The target is the archaeal 50S ribosomal protein L14e.

Target sequence: MFKPGLICRKTAGQEKGRVCIVLDVKDNLATIDGYVRKRKCNIGHLEPLASVELPNGASHEDILVLLEASGFKNGGIDKKKKAMKERWKKKSKAR

Starting nanobody, numbered sequentially along the chain: QVQLQESGGGLVQPGGSLRLSCAASGFTSSPLAMGWFRQAPGKEREFVAASISKFDTTNYADSVKGRFTISTDNAKNTVYLQMNSLNSGDTAVYYCAALTEEGYRSGAPGGYDYWGQGTQVTVSS

Modelled complex:
């Protein structure tokens, strides 16, 4: 059942494959945040993965920490950061 | 200087139990979370459990939920993983890890920024 604290993967749209947490549910729309823009999303486009307790008044940054600490990666942003870090590693070793 | 040291691994029969310990030292401030990961031969390291002290909550991989329990003893700076009802799929090297605020904010790849050397758990029939 879709409820606050449910960790999901988006199954459609430009952010397909990205992980988020449900903040609130009204009818068939879930308010989501995480490795996606904070927005309302049709629950039919969300694949449940896990559940956590959502802290009261959680900020966007708190939600990202919660996802990271629960073992969920940011597929899009992590790829860019990984590539940049590998470039830095190569420069460091050339020294 | 941060150090994480696991102990309590070993050989156990299916259905048995083990308790892993992770002694933590050298932190200047409490980490955001402490977690357990595992890696079986030829597989990627996978999440097992986390104690997320920043939010006073815990999370478990579905494969271990109901069988494993993560806990902490703040007086000893130690994180535990109680593993019950073990089966052959639980055979792996188990790693303790810490997620610090600096590691999270630095933007470096991989969330957890400190890792132990691992302890072997082998479940044999």
């Amino acid at each position: 059942m879709f409820k606050p604290g449910l960790i999901c993967r988006k199954t459609a749209g430009q952010e397909k494959g990205r992980v988020c947490i449900v903040l609130d549910v009204k009818d068939n729309l879930a308010t989501i945040d995480g490795y996606v823009r904070k927005r309302k999303c049709n629950i039919g486009h969300l694949e449940p993965l896990a559940s956590v307790e959502l802290p009261n008044g959680a900020s966007h940054e708190d939600i990202l920490v919660l996802l990271e600490a629960s073992g969920f990666k940011n597929g899009g942003i992590d790829k860019k950061k990984k590539a940049m870090k590998e470039r830095w590693k190569k420069k460091s070793k050339a020294r | 200087q941060v150090q994480l040291q696991e102990s309590g691994g070993g050989l156990v029969q299916p259905g048995g139990s083990l308790r892993l310990s992770c002694a933590a030292s050298g932190f200047t401030s409490s980490p955001l979370a402490m977690g357990w990961f595992r890696q079986a031969p030829g597989k990627e390291r996978e999440f097992v459990a986390a104690s997320i002290s920043k939010f006073d909550t815990t999370n478990y991989a579905d494969s271990v939920k109901g069988r494993f329990t993560i806990s902490t003893d703040n007086a000893k700076n130690t994180v535990y993983l109680q593993m019950n009802s073990l089966n052959s799929g639980d055979t792996a090297v188990y790693y303790c890890a810490a997620l610090t605020e600096e590691g999270y904010r630095s933007g470096a790849p991989g969330g957890y920024d400190y890792w132990g050397q691992g302890t072997q758990v082998t479940v044999s029939s």

No binding was measured; every structure and effect described here is a computational prediction.

## Mutant 1: L32Y/R105D

Basically, L32Y/R105D leaves predicted binding about where it was. In CDR1, tyrosine rests against the target's Val65 just as leucine does. In CDR3, reversing the charge of Arg105 removes a salt bridge to the target's Glu61. The nanobody shifts and brings its Lys54 against Val65, which may offset that loss. The starting design remains the incumbent.

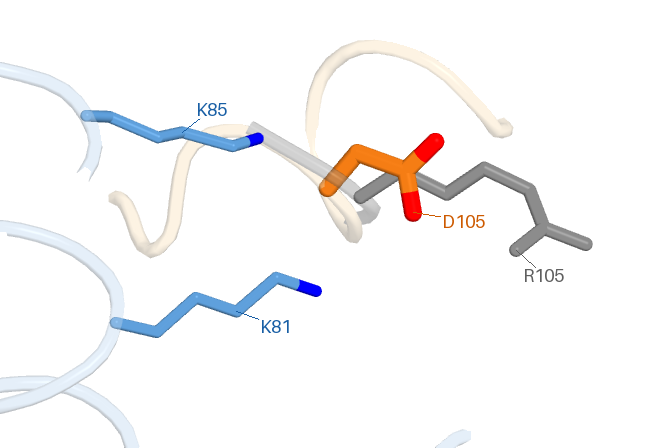
R105D near target Lys81 and Lys85, with the old side chain in gray overlaid on the new pose, the new one in orange and target residues in blue. In every panel, a dashed line is a polar contact in that particular model; a bond that most other predictions lack is treated as absent in the text.

## Mutant 2: L32I/E102V

The L32I/E102V substitutions enhance predicted affinity for the target. Ile32 only grazes the target's Val65, but CDR3's Val102 settles against the target's Glu68, where Glu102 had no lasting contact. Removing a negative charge near that glutamate plausibly helps, although neither mutation is tested alone. Elsewhere, the binder's Thr57 gains a hydrogen bond to target Glu53, and its Tyr104 leaves Val65. This mutant becomes the incumbent.

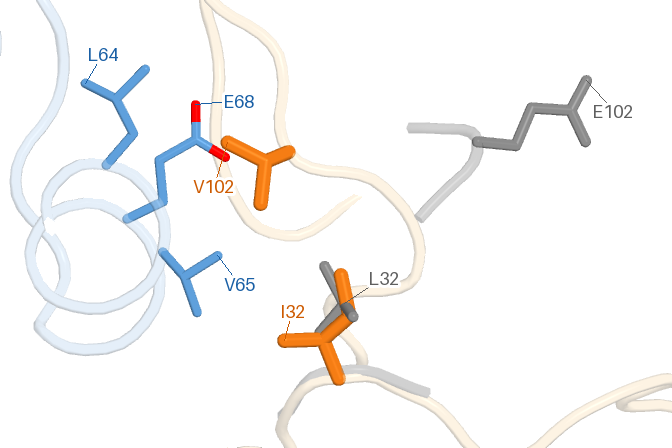
E102V and L32I with target Leu64, Val65 and Glu68.

## Mutant 3: F55R/T57R

Our model estimates that F55R/T57R greatly diminishes binding, and it finds no reliable pose. In the incumbent's CDR2, Phe55 covers the target's Pro55, Asp62, Val65 and Leu66, while Thr57 bonds to Glu53. Two long, charged side chains probably suit this largely nonpolar patch poorly, despite the acidic residues nearby.

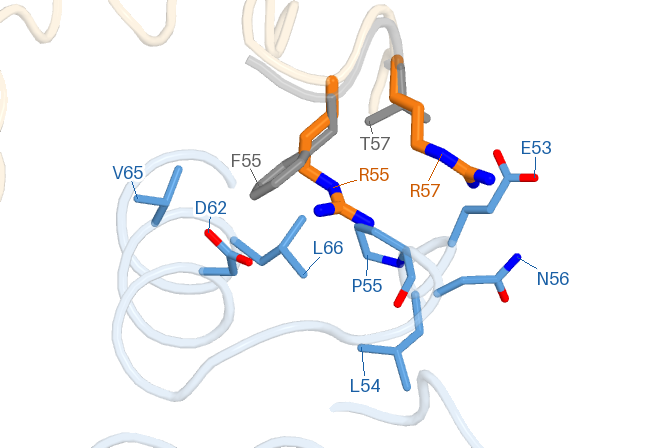
F55R/T57R laid onto the incumbent's pose, near target Glu53, Pro55, Asp62, Val65 and Leu66.

## Mutant 4: Y104W/Y112L

Basically, Y104W/Y112L pushes predicted binding downward. Both sites are in CDR3. Trp104 keeps tyrosine's contact with the target's Leu64, whereas Leu112 gives up Tyr112's packing and hydrogen bond at the target's Ala69. The pose moves, and the binder's Thr57 loses its bond too. The weakened hold on Ala69 is a likely contributor.

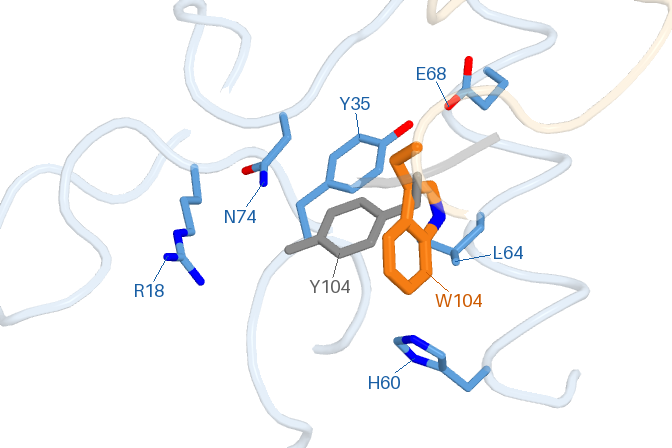
Y104W among target residues including His60, Leu64 and Glu68.

## Mutant 5: S106L/G110Y

The S106L/G110Y substitutions sharply reduce predicted affinity, leaving the nanobody's placement uncertain. In the incumbent's CDR3, Ser106 has no stable partner and Gly110 only brushes the target's Glu68, so lost contacts explain little. The loop may need glycine's flexibility or lack room for larger residues.

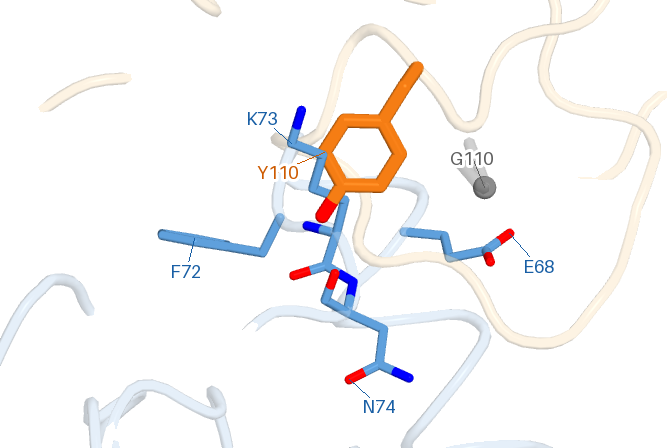
G110Y laid onto the incumbent's pose, near target Glu68, Phe72, Lys73 and Asn74.

## Mutant 6: F55N/S106G

Our model estimates that F55N/S106G diminishes binding. Small, polar Asn55 skims the target's Pro55 and Asp62 and no longer reaches Val65 or Leu66. Binder position 106 has no lasting contact in either form. The shifted nanobody finds new packing through its Ile32, Ala50 and Ile52, apparently too little to replace the phenyl ring.

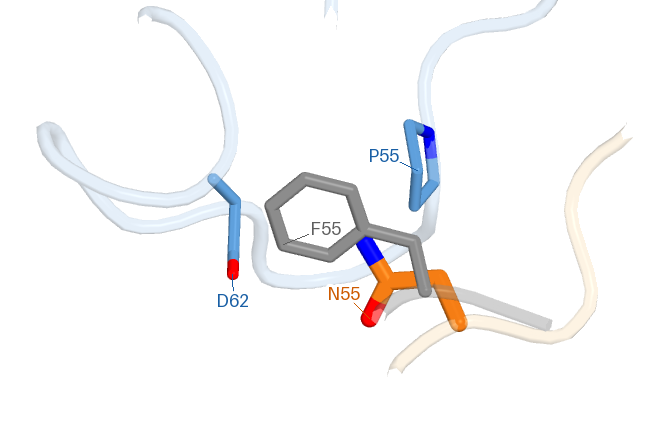
F55N with target Pro55 and Asp62.

## Mutant 7: T57I/E101P

Basically, T57I/E101P pushes predicted binding neither up nor down. Ile57 trades threonine's hydrogen bond for packing against the target's Glu53 and Pro55. In CDR3, Pro101 drops a faint contact with the target's Glu68. As the pose adjusts, the binder's Val102 also leaves Glu68, while its Tyr104 regains Val65. Gains and losses seem to cancel, and the incumbent stays.

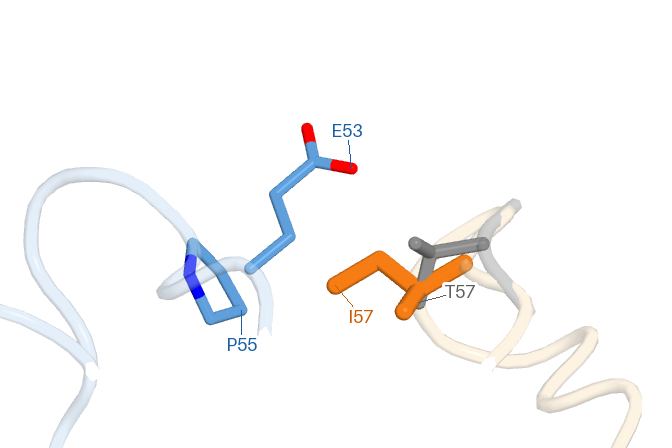
T57I with target Glu53 and Pro55.

## Mutant 8: I52A/Y112L

The I52A/Y112L substitutions greatly reduce computed affinity, and no dependable pose emerges. The incumbent holds the target's Ala69 with both Ile52 of CDR2 and Tyr112 of CDR3. Y112L does less harm when paired with Y104W, which suggests that weakening both contacts together is especially costly.

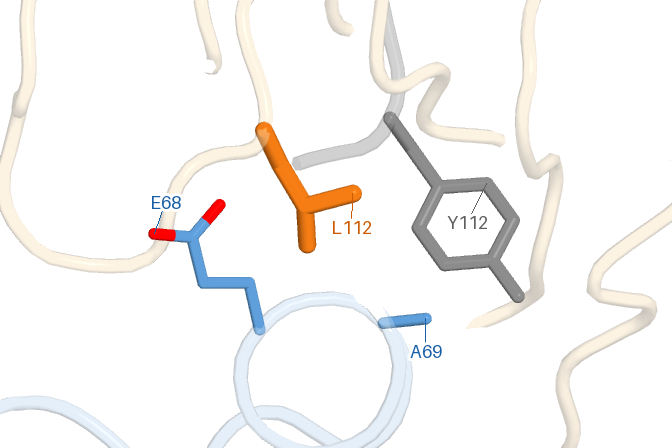
Y112L with target Glu68 and Ala69.

## Mutant 9: G107L/G111R

Our model estimates that G107L/G111R weakens binding. In CDR3, Leu107 finds no steady partner, like the glycine before it. Arg111 turns a glancing contact with the target's Glu68 into a backbone hydrogen bond, but the pose changes and the binder's Val102 comes off that residue. Replacing two glycines may distort the loop more than the new bond repays.

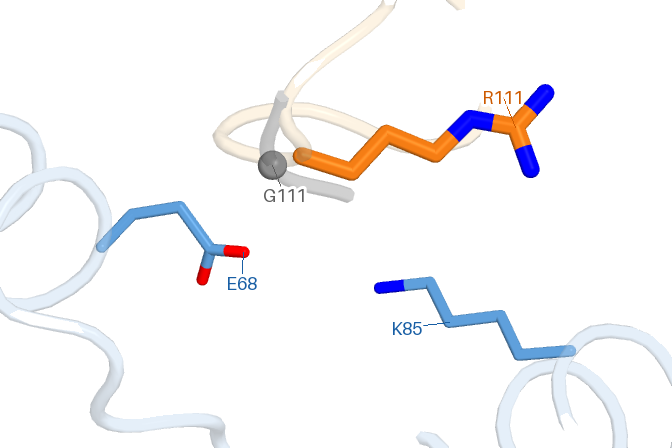
G111R with target Glu68 and Lys85.

## Mutant 10: F55P/S106F

Basically, F55P/S106F pushes predicted binding steeply downward, and the complex cannot be modelled with confidence. Proline removes the ring that covers the target's Val65 and Leu66, and may also constrain CDR2 unfavorably. The binder's Ser106 has no stable contact to lose, although added bulk there could contribute.

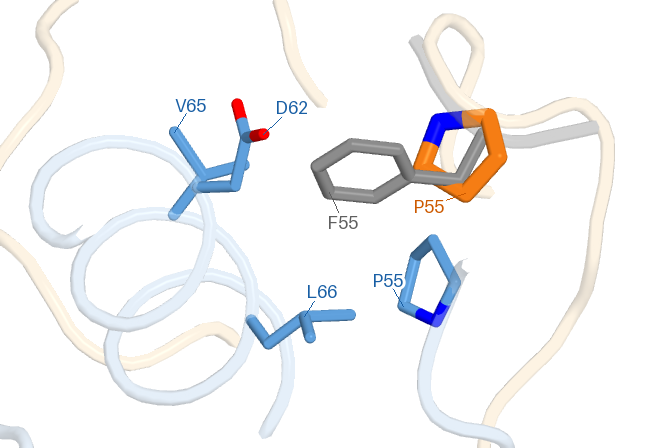
F55P laid onto the incumbent's pose, near target Pro55, Asp62, Val65 and Leu66.

## Mutant 11: I52A/Y112R

The I52A/Y112R substitutions severely reduce predicted affinity, again without a trustworthy pose. As in mutant 8, two side chains that press on the target's Ala69 are replaced. Arginine is long and can donate hydrogen bonds, yet alongside Ala52 it fails to stand in for tyrosine. Close nonpolar packing is probably what this site needs.

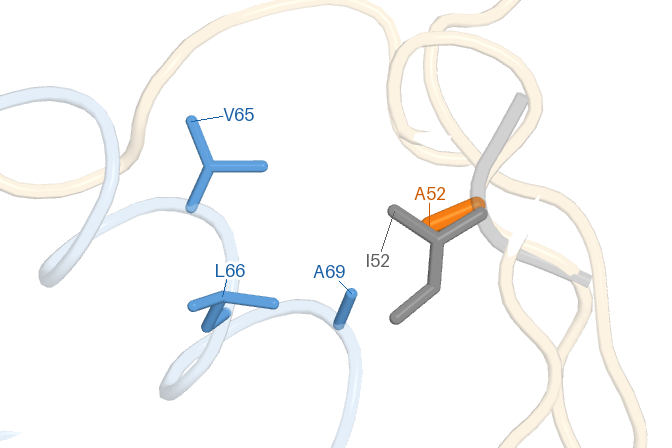
I52A laid onto the incumbent's pose, near target Val65, Leu66 and Ala69.

## Mutant 12: F55I/Y104I

Our model estimates that F55I/Y104I boosts binding. Ile55 lets go of the target's Pro55 but, unlike asparagine, still covers Asp62, Val65 and Leu66. Ile104 leaves the target's Leu64 and merely grazes Glu68.

These local losses do not explain the gain, which may come from the altered pose. The binder's Ile32 now leans on target Val65, and its framework Lys65 bonds to the backbone of target Ser51, although its Thr57 loses the bond to Glu53. Both mutations pass into the new incumbent.

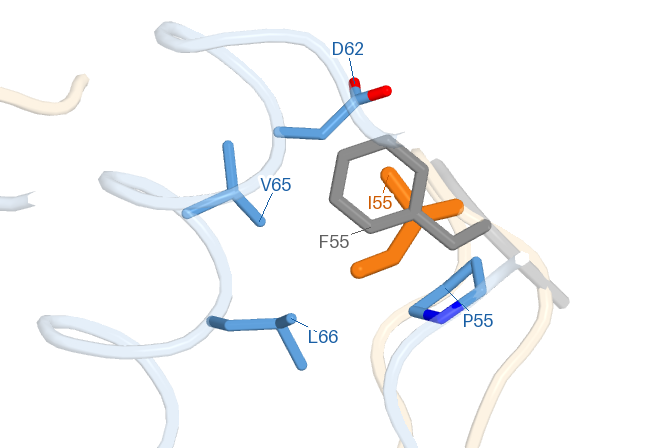
F55I with target Pro55, Asp62, Val65 and Leu66.

## Mutant 13: E101W/R105H

Basically, E101W/R105H pushes modelled binding downward. Trp101 brushes the target's Glu68 much as glutamate does. The incumbent's Arg105 has no steady partner at this stage, and neither does His105. The cost may therefore be indirect, as the nanobody moves and its Ile55 slips off the target's Val65.

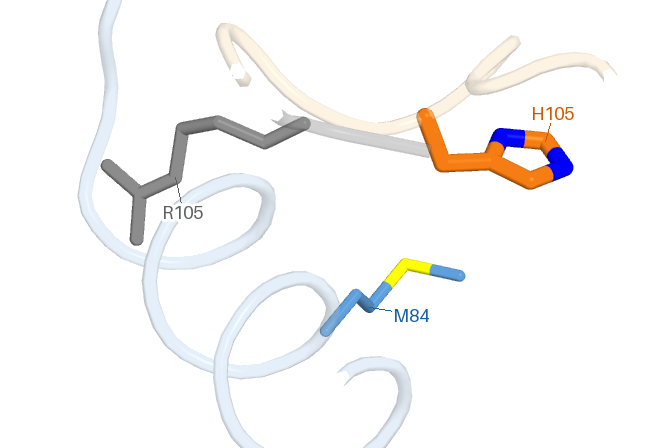
R105H with target Met84.

## Mutant 14: G103Y/G111H

The G103Y/G111H substitutions reduce expected affinity for the target. CDR3's Gly103 makes a backbone hydrogen bond to the target's Glu68 that Tyr103 loses, while His111 stays as marginal as the glycine it replaces. The pose shifts, and the binder's Ile55 again leaves Val65. These glycines may permit a loop shape that larger residues disfavor.

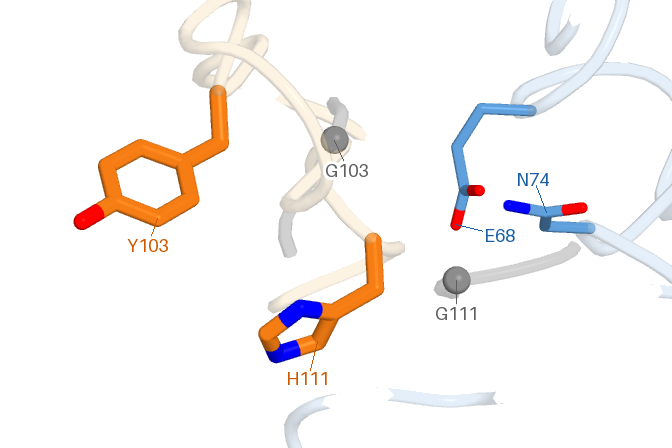
G111H and G103Y with target Glu68 and Asn74.

## Mutant 15: L99R/I104K

Our model estimates that L99R/I104K diminishes binding. In CDR3, Arg99 forms a salt bridge with the target's Glu68 in place of leucine's packing against Glu68 and Ala69. Lys104, like isoleucine, hardly reaches Glu68. The repositioned binder also loses its Gly103 hydrogen bond and some packing by Phe37 and Ile55. An exposed charge pair, which competes with water, seems a poor trade for that fit.

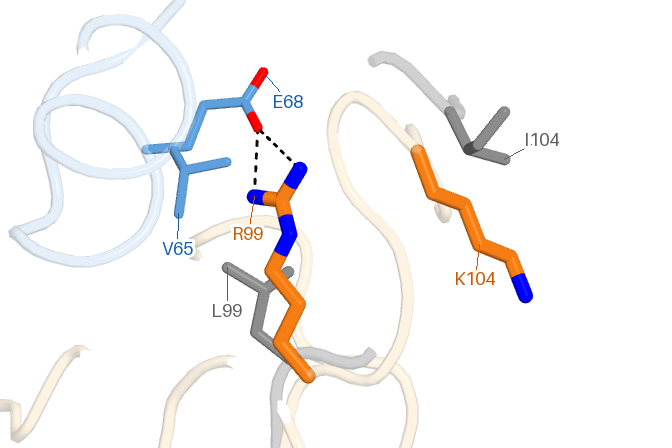
L99R and I104K with target Val65 and Glu68.

## Mutant 16: I55Y/N59S

Basically, I55Y/N59S pushes predicted binding far upward. Tyr55 recovers the target's Pro55, keeps Asp62, Val65 and Leu66, and adds a hydrogen bond to Asp62. A ring with a polar tip suits a nonpolar patch with an acidic edge. Also in CDR2, Ser59 preserves asparagine's packing on target Val52 and bond to Ser70, and adds a bond to the Ser51 backbone.

The smaller serine may let the chains fit more closely, since the binder's Thr57 and Thr58 now bond to the backbone of target Glu53. Its Ile32 and Lys54 leave target Val65, and its Lys65 releases the Ser51 backbone. The two mutations cannot be credited separately, and both enter the new incumbent.

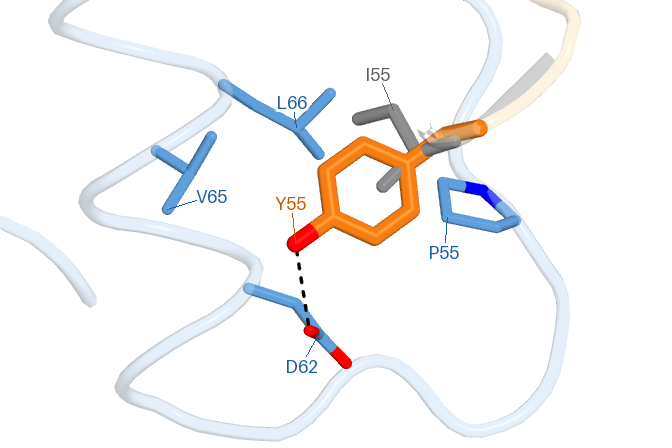
I55Y with target Pro55, Asp62, Val65 and Leu66.

## Mutant 17: P109M/D113Q

The P109M/D113Q substitutions are roughly neutral with respect to predicted affinity. Met109 only skims the target's Lys73, as proline does, and binder position 113 has no persistent contact before or after. Both CDR3 sites appear peripheral, and the incumbent is kept.

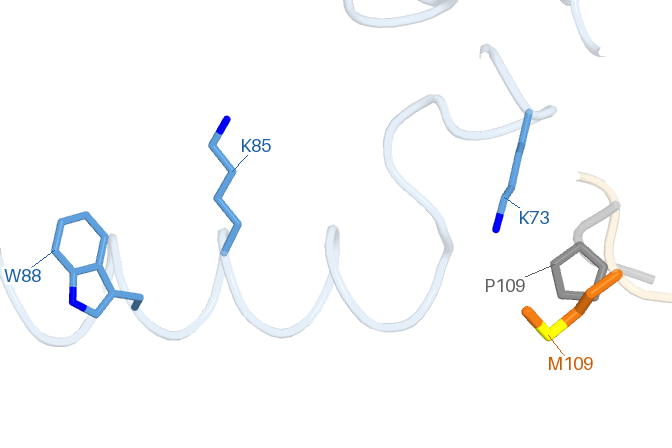
P109M with target Lys73, Lys85 and Trp88.

## Mutant 18: A50P/G107Q

Our model estimates that A50P/G107Q drastically weakens binding, and it cannot place the nanobody reliably. The incumbent's Ala50, in CDR2, lightly touches the target's Ala69, and its Gly107 has no steady partner. Contacts offer little explanation, but adding a proline or removing a glycine could disturb the backbone.

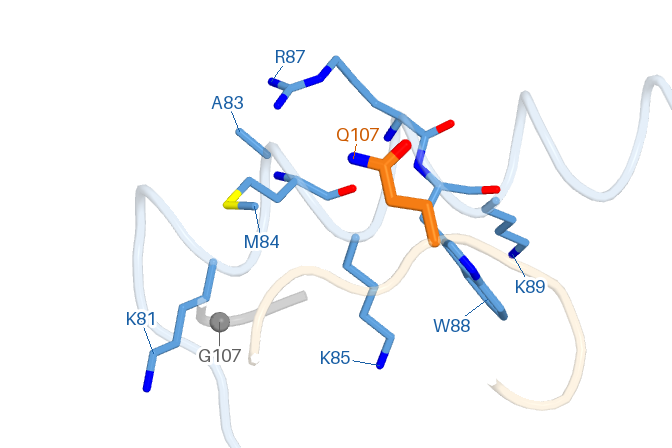
G107Q laid onto the incumbent's pose, near target residues including Met84, Lys85 and Trp88.

## What the target wants

The best design is mutant 16, which carries L32I/F55Y/N59S/E102V/Y104I relative to the start. It is predicted to bind far better than the starting nanobody, with a confidently modelled interface.

Final sequence: QVQLQESGGGLVQPGGSLRLSCAASGFTSSPIAMGWFRQAPGKEREFVAASISKYDTTSYADSVKGRFTISTDNAKNTVYLQMNSLNSGDTAVYYCAALTEVGIRSGAPGGYDYWGQGTQVTVSS

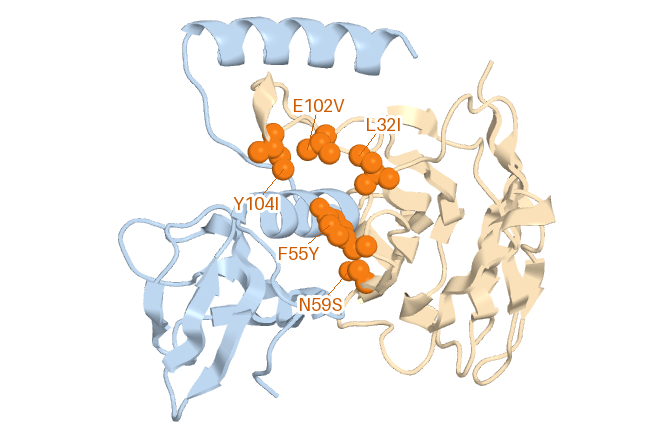
The final complex, with the target in pale blue, the binder in pale orange and side chains that differ from the start as orange spheres.

The predictions favor nonpolar coverage of the target's helical surface from Leu64 to Ala69, supplied by the binder's Ile52, Tyr55, Leu99, Val102, Ile104 and Tyr112. Binder position 55 does best with a sizeable hydrophobic side chain, and the top design uses a tyrosine that also bonds to target Asp62. Tyr112 likewise combines packing with a hydrogen bond, while framework Phe37 and Phe47 cover target Gly71.

Polar contacts complete the modelled fit. A small, hydrogen-bonding Ser59, together with the binder's Thr57, Thr58, Tyr60 and Asp62, engages the target backbone between Leu49 and Glu53. In CDR3, Gly103 and Gly111 make backbone bonds to target Glu68, and Arg105 again pairs with target Glu61, though that bridge appears dispensable in earlier designs.

Because every mutant carries two mutations, blame for any single one is tentative. Still, the predictions disfavor arginine, asparagine or proline at binder position 55, loss of the packing around target Ala69, and bulky replacements for the CDR3 glycines. They also give no support to adding positive charge simply because an acidic target residue lies nearby.